Engineer: How does a nanobody grip a site where greasy strands lie among acidic side chains and glycine-rich loops? The target is ubiquitin-related modifier 1 from leotiomyceta.

Target sequence: MHQVETVSAAPASLGSSDQDNATQQAPSLNIVVEFSGGLEMLFADRRRLQLTVPKSDDRGKPLTIAALIDHLCQHEMNDGRKDLFVLDGHLRPGILVLINDADWELEGEEAYEVQSGDNVLFVSTLHGG

Starting nanobody: QVQLVESGGGLVQPGGSLRLSCAASGFTFTEYNSSWVRQAPGEGFEWVSSINVDGIVLDGDSAKGRFTTSRDDAKNTLYLQMSNLQPEDTGVYYCATVPASPSRRNSTSWGQGTQVTVSS

Predicted complex (target, then binder):
Amino acid sequence: MHQVETVSAAPASLGSSDQDNATQQAPSLNIVVEFSGGLEMLFADRRRLQLTVPKSDDRGKPLTIAALIDHLCQHEMNDGRKDLFVLDGHLRPGILVLINDADWELEGEEAYEVQSGDNVLFVSTLHGG
Amino acid sequence: QVQLVESGGGLVQPGGSLRLSCAASGFTFTEYNSSWVRQAPGEGFEWVSSINVDGIVLDGDSAKGRFTTSRDDAKNTLYLQMSNLQPEDTGVYYCATVPASPSRRNSTSWGQGTQVTVSS
């Protein structure tokens, strides 16, 4: 079966729901993630990803930047050099992070709770490009 | 304590040149990854270029062939030499630094930005 999230991800437009009874589907966020400074090579040279991700995990914990980073490593990264992005369970030092054009330090870093419509930019200085 | 000050922006005609400077105090560039980032009116940030602790430069698409990033360690200053400027290069240019050490202290520092306007 296709991860037919395409079918699951657009429930309100399936031709029957006018009240968008999203109670039948897990809430999701629509966000943009951008990679620059060579990081894009870990992601098949994709510089800009439009993602639909769960708003919370199975335990009801909200999607944080930390969880987003894990999602990126598990589902979007197609290069085995994970340590160029994540080191010891945290974002590798030397990577600049902007959340909606604000330094992530002002937003709570890995603990920031991601919102629909967010734009998250990661910048590094990886060689190879 | 840590401070970055950009300068060198201004109004220039298409095809012109500018050199932006980013003077640092409270730290040395040789311990940080540094980037030039710009923001055009009404748009998000665009990465321009980066220079790492070893002085290795990576250029974004907008910079290749036209902009040169360099660092003068004796003056503790980062430079962006821009040439052949076009109207789409208009925006506020920022320098930003992130510690490159294995420590998890992720203290990004930003300058105030310097305006570059390319217009006839």

Analyst: It has to cover the hydrophobic surface while leaving polar groups with partners. Every structure and outcome here is computed, not measured. Numbering runs sequentially along each chain, not by an antibody scheme.

Engineer: The first mutant changes the binder's L to I at position 58, S to G at 103 and R to M at 104. L58 in CDR2 rests on target T125 and L126; the other two, in CDR3, have no stable partner. Keep it or drop it?

Analyst: Either way; predicted binding hardly shifts, so the start remains the current lead. I58 adds target G37, the other two graze target P93, and binder R105 pairs with target E109, without net benefit.

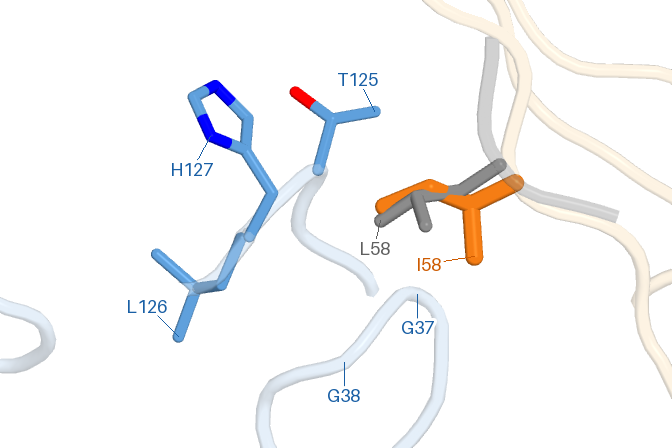
L to I at position 58 beside target G37, G38 and T125 to H127, with the old side chain gray, the new one orange and target residues blue. Only one of the repeated predictions is pictured each time, with dashes for its possible hydrogen bonds; the description keeps to bonds found in a majority of the models.

Engineer: S50 in the binder's CDR2 lies against target T125. Does S to V at position 50 weaken or strengthen binding?

Analyst: It weakens predicted binding sharply, leaving no reliable pose. A branched, nonpolar side chain may not fit where the small serine does.

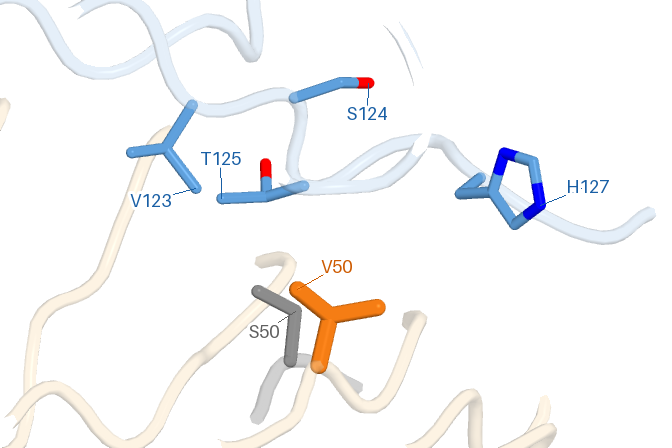
S to V at position 50, with target V123, S124, T125 and H127.

Engineer: How would R to Y at position 104 alone change engagement, given that this arginine has no lasting contact?

Analyst: Modelled engagement is essentially unchanged, and the lead stays. Tyrosine finds no partner either, so this position probably contributes little.

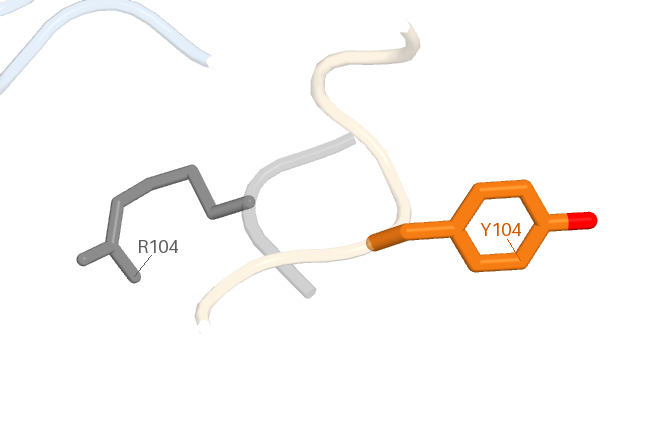
R to Y at position 104, with the old binder overlaid on the new pose and no target residue close enough to draw.

Engineer: Binder V98 in CDR3 sits on target G94, I95 and L96. Would you keep V to H at position 98?

Analyst: Drop it; predicted binding suffers badly, and no convincing complex forms. The larger, polar ring likely fits poorly against this hydrophobic stretch.

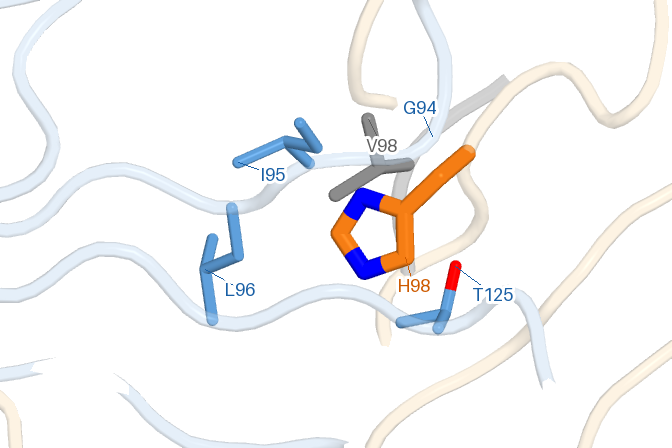
V to H at position 98, with target G94, I95, L96 and T125.

Engineer: Binder T108, also in CDR3, touches target D103. What does T to Q at position 108 do to binding?

Analyst: It strengthens predicted binding, and this mutant becomes the current lead. Glutamine contacts target L96, V97 and D103, and hydrogen-bonds to D103, W104 and the V97 backbone. Its extra length probably brings the amide to partners that threonine cannot reach.

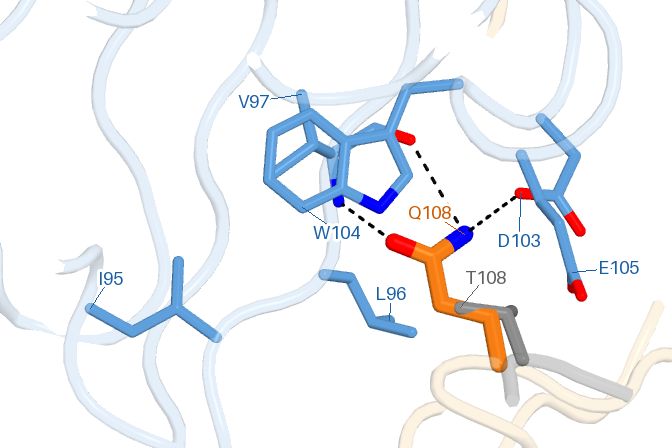
T to Q at position 108, with target I95 to V97 and D103 to E105.

Engineer: In this lead, binder N106 in CDR3 has no consistent partner. How would N to H at position 106 affect engagement?

Analyst: The prediction stays about level, so the lead stands. Histidine makes no lasting contact either.

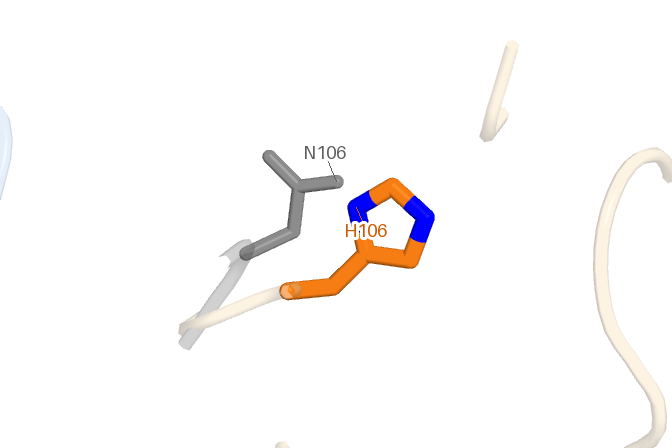
N to H at position 106, with no target residue close enough to draw.

Engineer: Next come S to L at position 34 in CDR1 and S to R at 107 in CDR3. The serines only brush target T125 and E105, respectively. Keep or drop?

Analyst: Keep it; predicted binding improves, making this the current lead. L34 has no firm contact, and R107 still just brushes target E105. Binder V98 gains target T125, while binder N33 and F45 lose hydrogen bonds. These contacts don't explain the gain, and neither substitution can be credited alone.

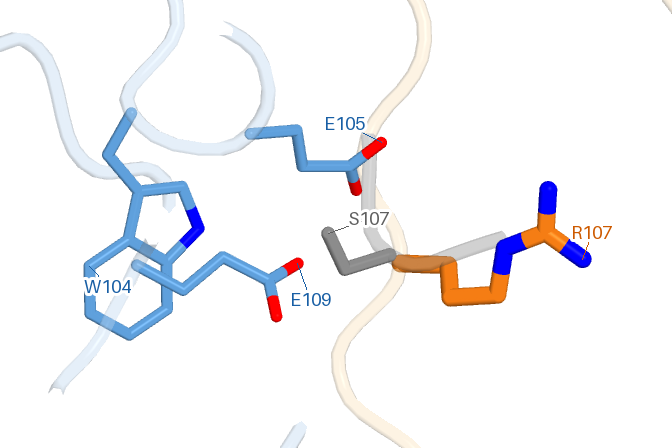
S to R at position 107, with target W104, E105 and E109.

Engineer: Binder Q108 now contacts target L96, V97, D103 and E105, hydrogen-bonding to the last three. Does Q to I at position 108 weaken or strengthen binding?

Analyst: It weakens it greatly in the prediction. Isoleucine retains only target L96, binder N33 loses target T125, and binder A96 loses target L96. Removing the amide probably removes an anchor for the wider interface.

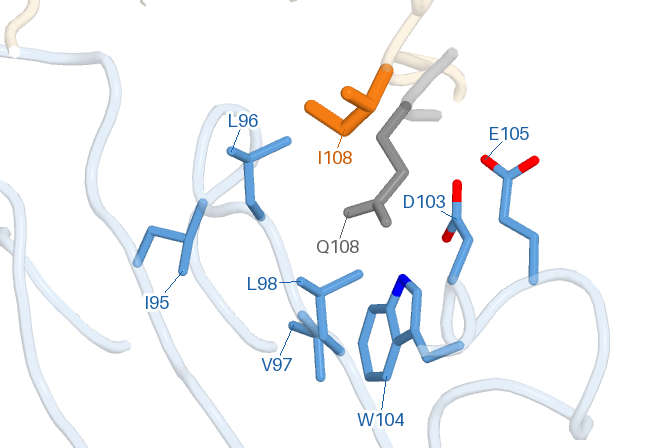
Q to I at position 108, with target I95 to L98 and D103 to E105.

Engineer: Consider N to V at position 52, I to A at 56 and R to G at 107. In CDR2, N52 hydrogen-bonds to the backbone of target H127 and I56 leans on that residue; R107 grazes target E105. How does engagement change?

Analyst: Computed engagement falls steeply, so the lead stays. V52 touches target T125 and H127 without the hydrogen bond, A56 still meets H127, and G107 still grazes E105. The missing bond is a plausible cause, but the substitutions aren't separated.

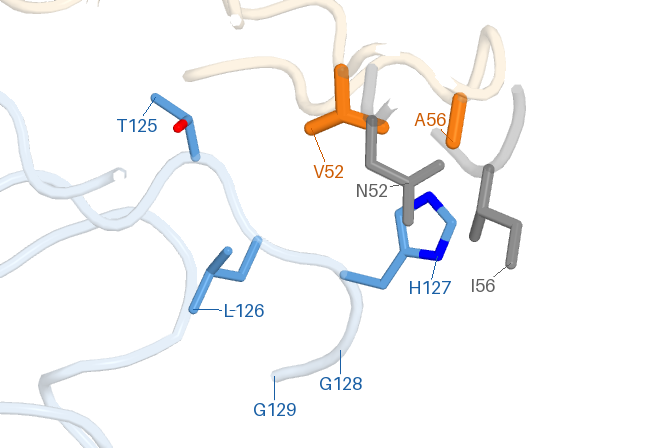
N to V at position 52 and I to A at 56, with target T125 to G129.

Engineer: Would you keep I to L at position 56 with V to P at 98? I56 rests on target H127, and V98 on target G94, L96 and T125.

Analyst: Drop it; predicted binding is far poorer, with no dependable pose. Proline may distort CDR3 at a spot that also rejects histidine, though leucine could share the blame.

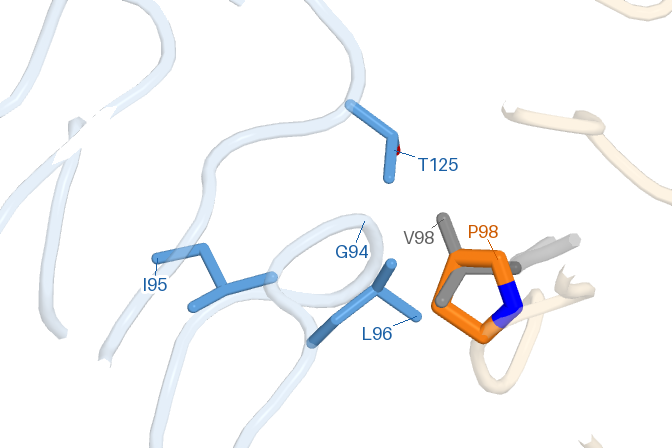
V to P at position 98, with target G94, I95, L96 and T125.

Engineer: Back to the glutamine that bonds with target V97, D103 and E105. Does Q to F at position 108 weaken or strengthen binding?

Analyst: Modelled binding weakens severely. The pose shifts, putting the ring on target G94, I95, L96 and T125. Binder R107 gains a salt bridge to target E109, but binder N33 and A96 again lose their partners. As with isoleucine, hydrophobic contact seems unable to replace the amide's bonds.

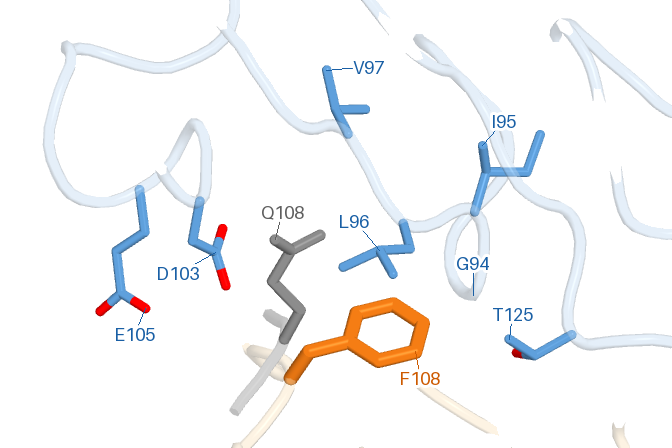
Q to F at position 108, with target G94 to V97, D103, E105 and T125.

Engineer: Binder L34 has no regular contact with the target. How would L to H at position 34 change engagement?

Analyst: It strengthens predicted engagement, giving a new current lead. Histidine has no regular contact either, so any effect is presumably indirect, perhaps through the shape of CDR1.

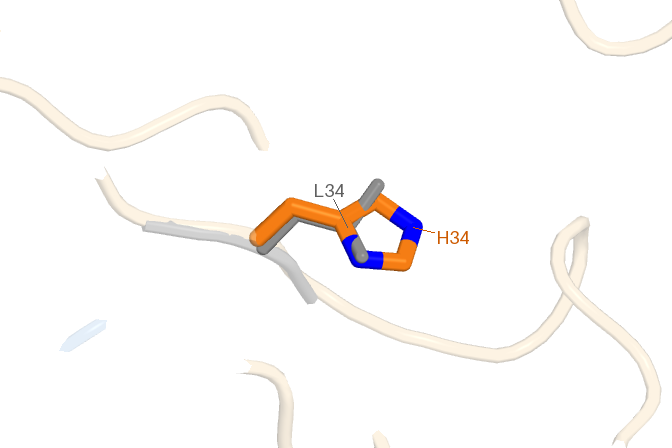
L to H at position 34, with no target residue close enough to draw.

Engineer: Now S to T at position 35, N to T at 52 and P to Y at 99. S35 in CDR1 skims target L96 and T125, N52 bonds to the target H127 backbone, and P99 in CDR3 skims target G94. Keep or drop?

Analyst: Drop it; predicted binding suffers. T35 meets target L96 and Y99 forms a backbone bond with target G94, but T52 touches H127 without bonding, and binder W47 loses target S36. Both mutants that replace N52 lose its bond and fare worse, which is suggestive, though neither isolates it.

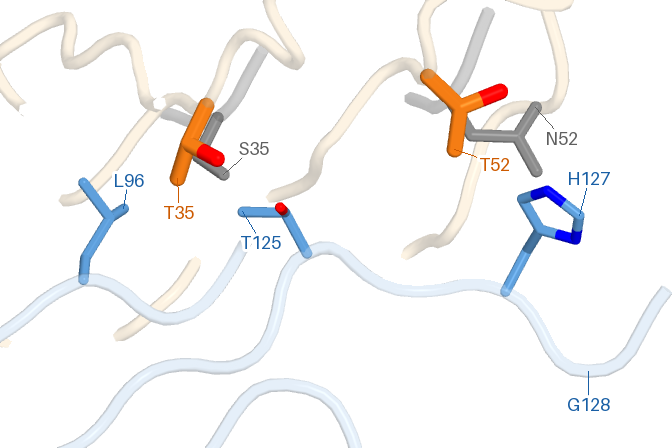
N to T at position 52 and S to T at 35, with target L96, T125, H127 and G128.

Engineer: What about N to D at position 33 with S to R at 101? N33 in CDR1 hydrogen-bonds to target T125, including its backbone, while S101 in CDR3 scarcely reaches target P93.

Analyst: Predicted binding weakens drastically, and no trustworthy pose emerges. Aspartate adds charge and lacks the amide's hydrogen-bond donor, which may matter, but the arginine could also be responsible.

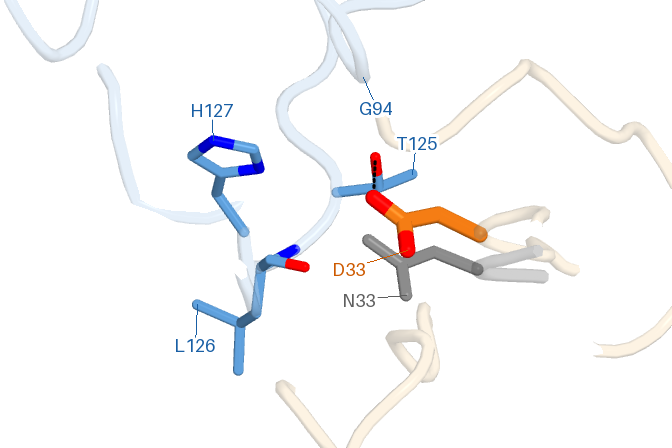
N to D at position 33, with target G94 and T125 to H127.

Engineer: Binder A100 in CDR3 holds no steady contact. How would A to P at position 100 change engagement?

Analyst: It weakens modelled engagement heavily, so the lead stays. Proline gains no partner, and binder N106 loses a bond to the target I95 backbone. Directly after P99, a second proline may constrain the loop awkwardly.

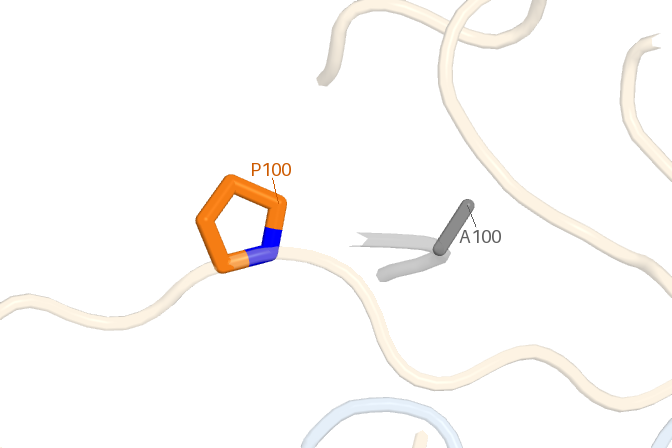
A to P at position 100, with the old binder overlaid on the new pose and no target residue close enough to draw.

Engineer: Take P to S at position 99, A to P at 100 and R to S at 107 together. P99 and R107 graze target G94 and E105, respectively, and A100 has no partner. Keep or drop?

Analyst: Keep it; predicted binding improves, and it becomes the current lead. S99 makes a backbone bond with target G94, P100 brushes target P93, G94 and L126, S107 grazes target E105, and binder P102 gains target L87. Since P100 alone is harmful, context matters. Replacing the neighboring proline may let the loop accommodate it, though position 107 could contribute.

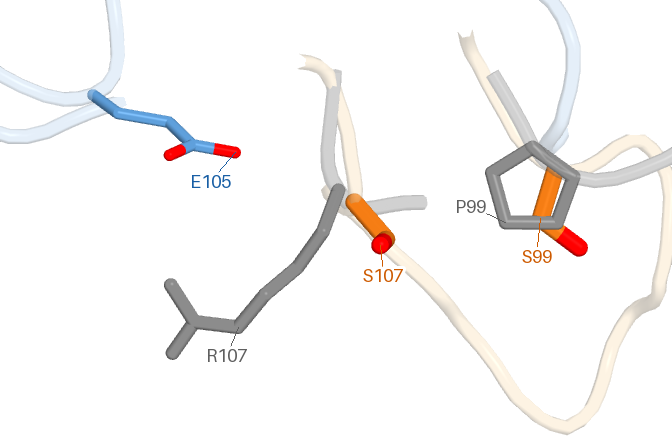
P to S at position 99 and R to S at 107, with target E105.

Engineer: Which design is best overall?

Analyst: That one, with a confidently modelled interface and far better predicted binding than the start. It carries H34, S99, P100 and Q108, with position 107 back to serine.

Final sequence: QVQLVESGGGLVQPGGSLRLSCAASGFTFTEYNHSWVRQAPGEGFEWVSSINVDGIVLDGDSAKGRFTTSRDDAKNTLYLQMSNLQPEDTGVYYCATVSPSPSRRNSQSWGQGTQVTVSS

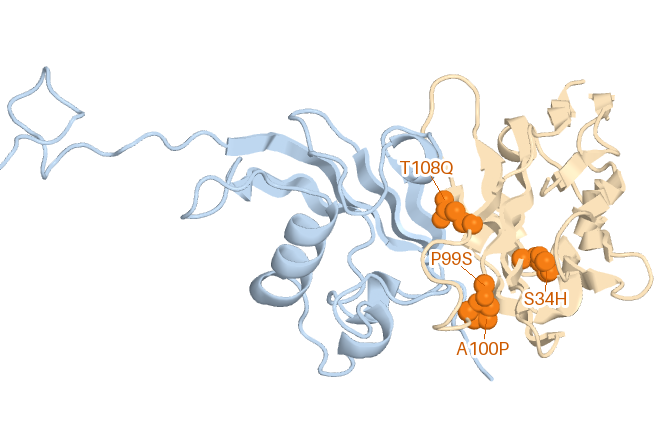
The final complex, with the target pale blue, the binder pale orange and side chains that differ from the start as orange spheres.

Engineer: So what does this target want from a binder?

Analyst: The predictions favor a hydrophobic center with well-placed neutral amides around it. The clearest case is binder Q108, bonding to target V97, D103 and E105. Binder V98 supplies a compact nonpolar group against target L96, and a small serine suits position 50. Binder N33 and N52 hold target T125 and H127, although the evidence for them comes from combined substitutions.

The binder's F45, W47 and W110 cover target L98, V123 and L96, and its D61 pairs with target R47, but these framework residues are never varied. H34 and the S99–P100 pair appear to suit the loops, while positions 104 and 106 tolerate the changes tried.

The predictions argue against isoleucine or phenylalanine at 108, histidine and probably proline at 98, valine at 50, and consecutive prolines at 99 and 100.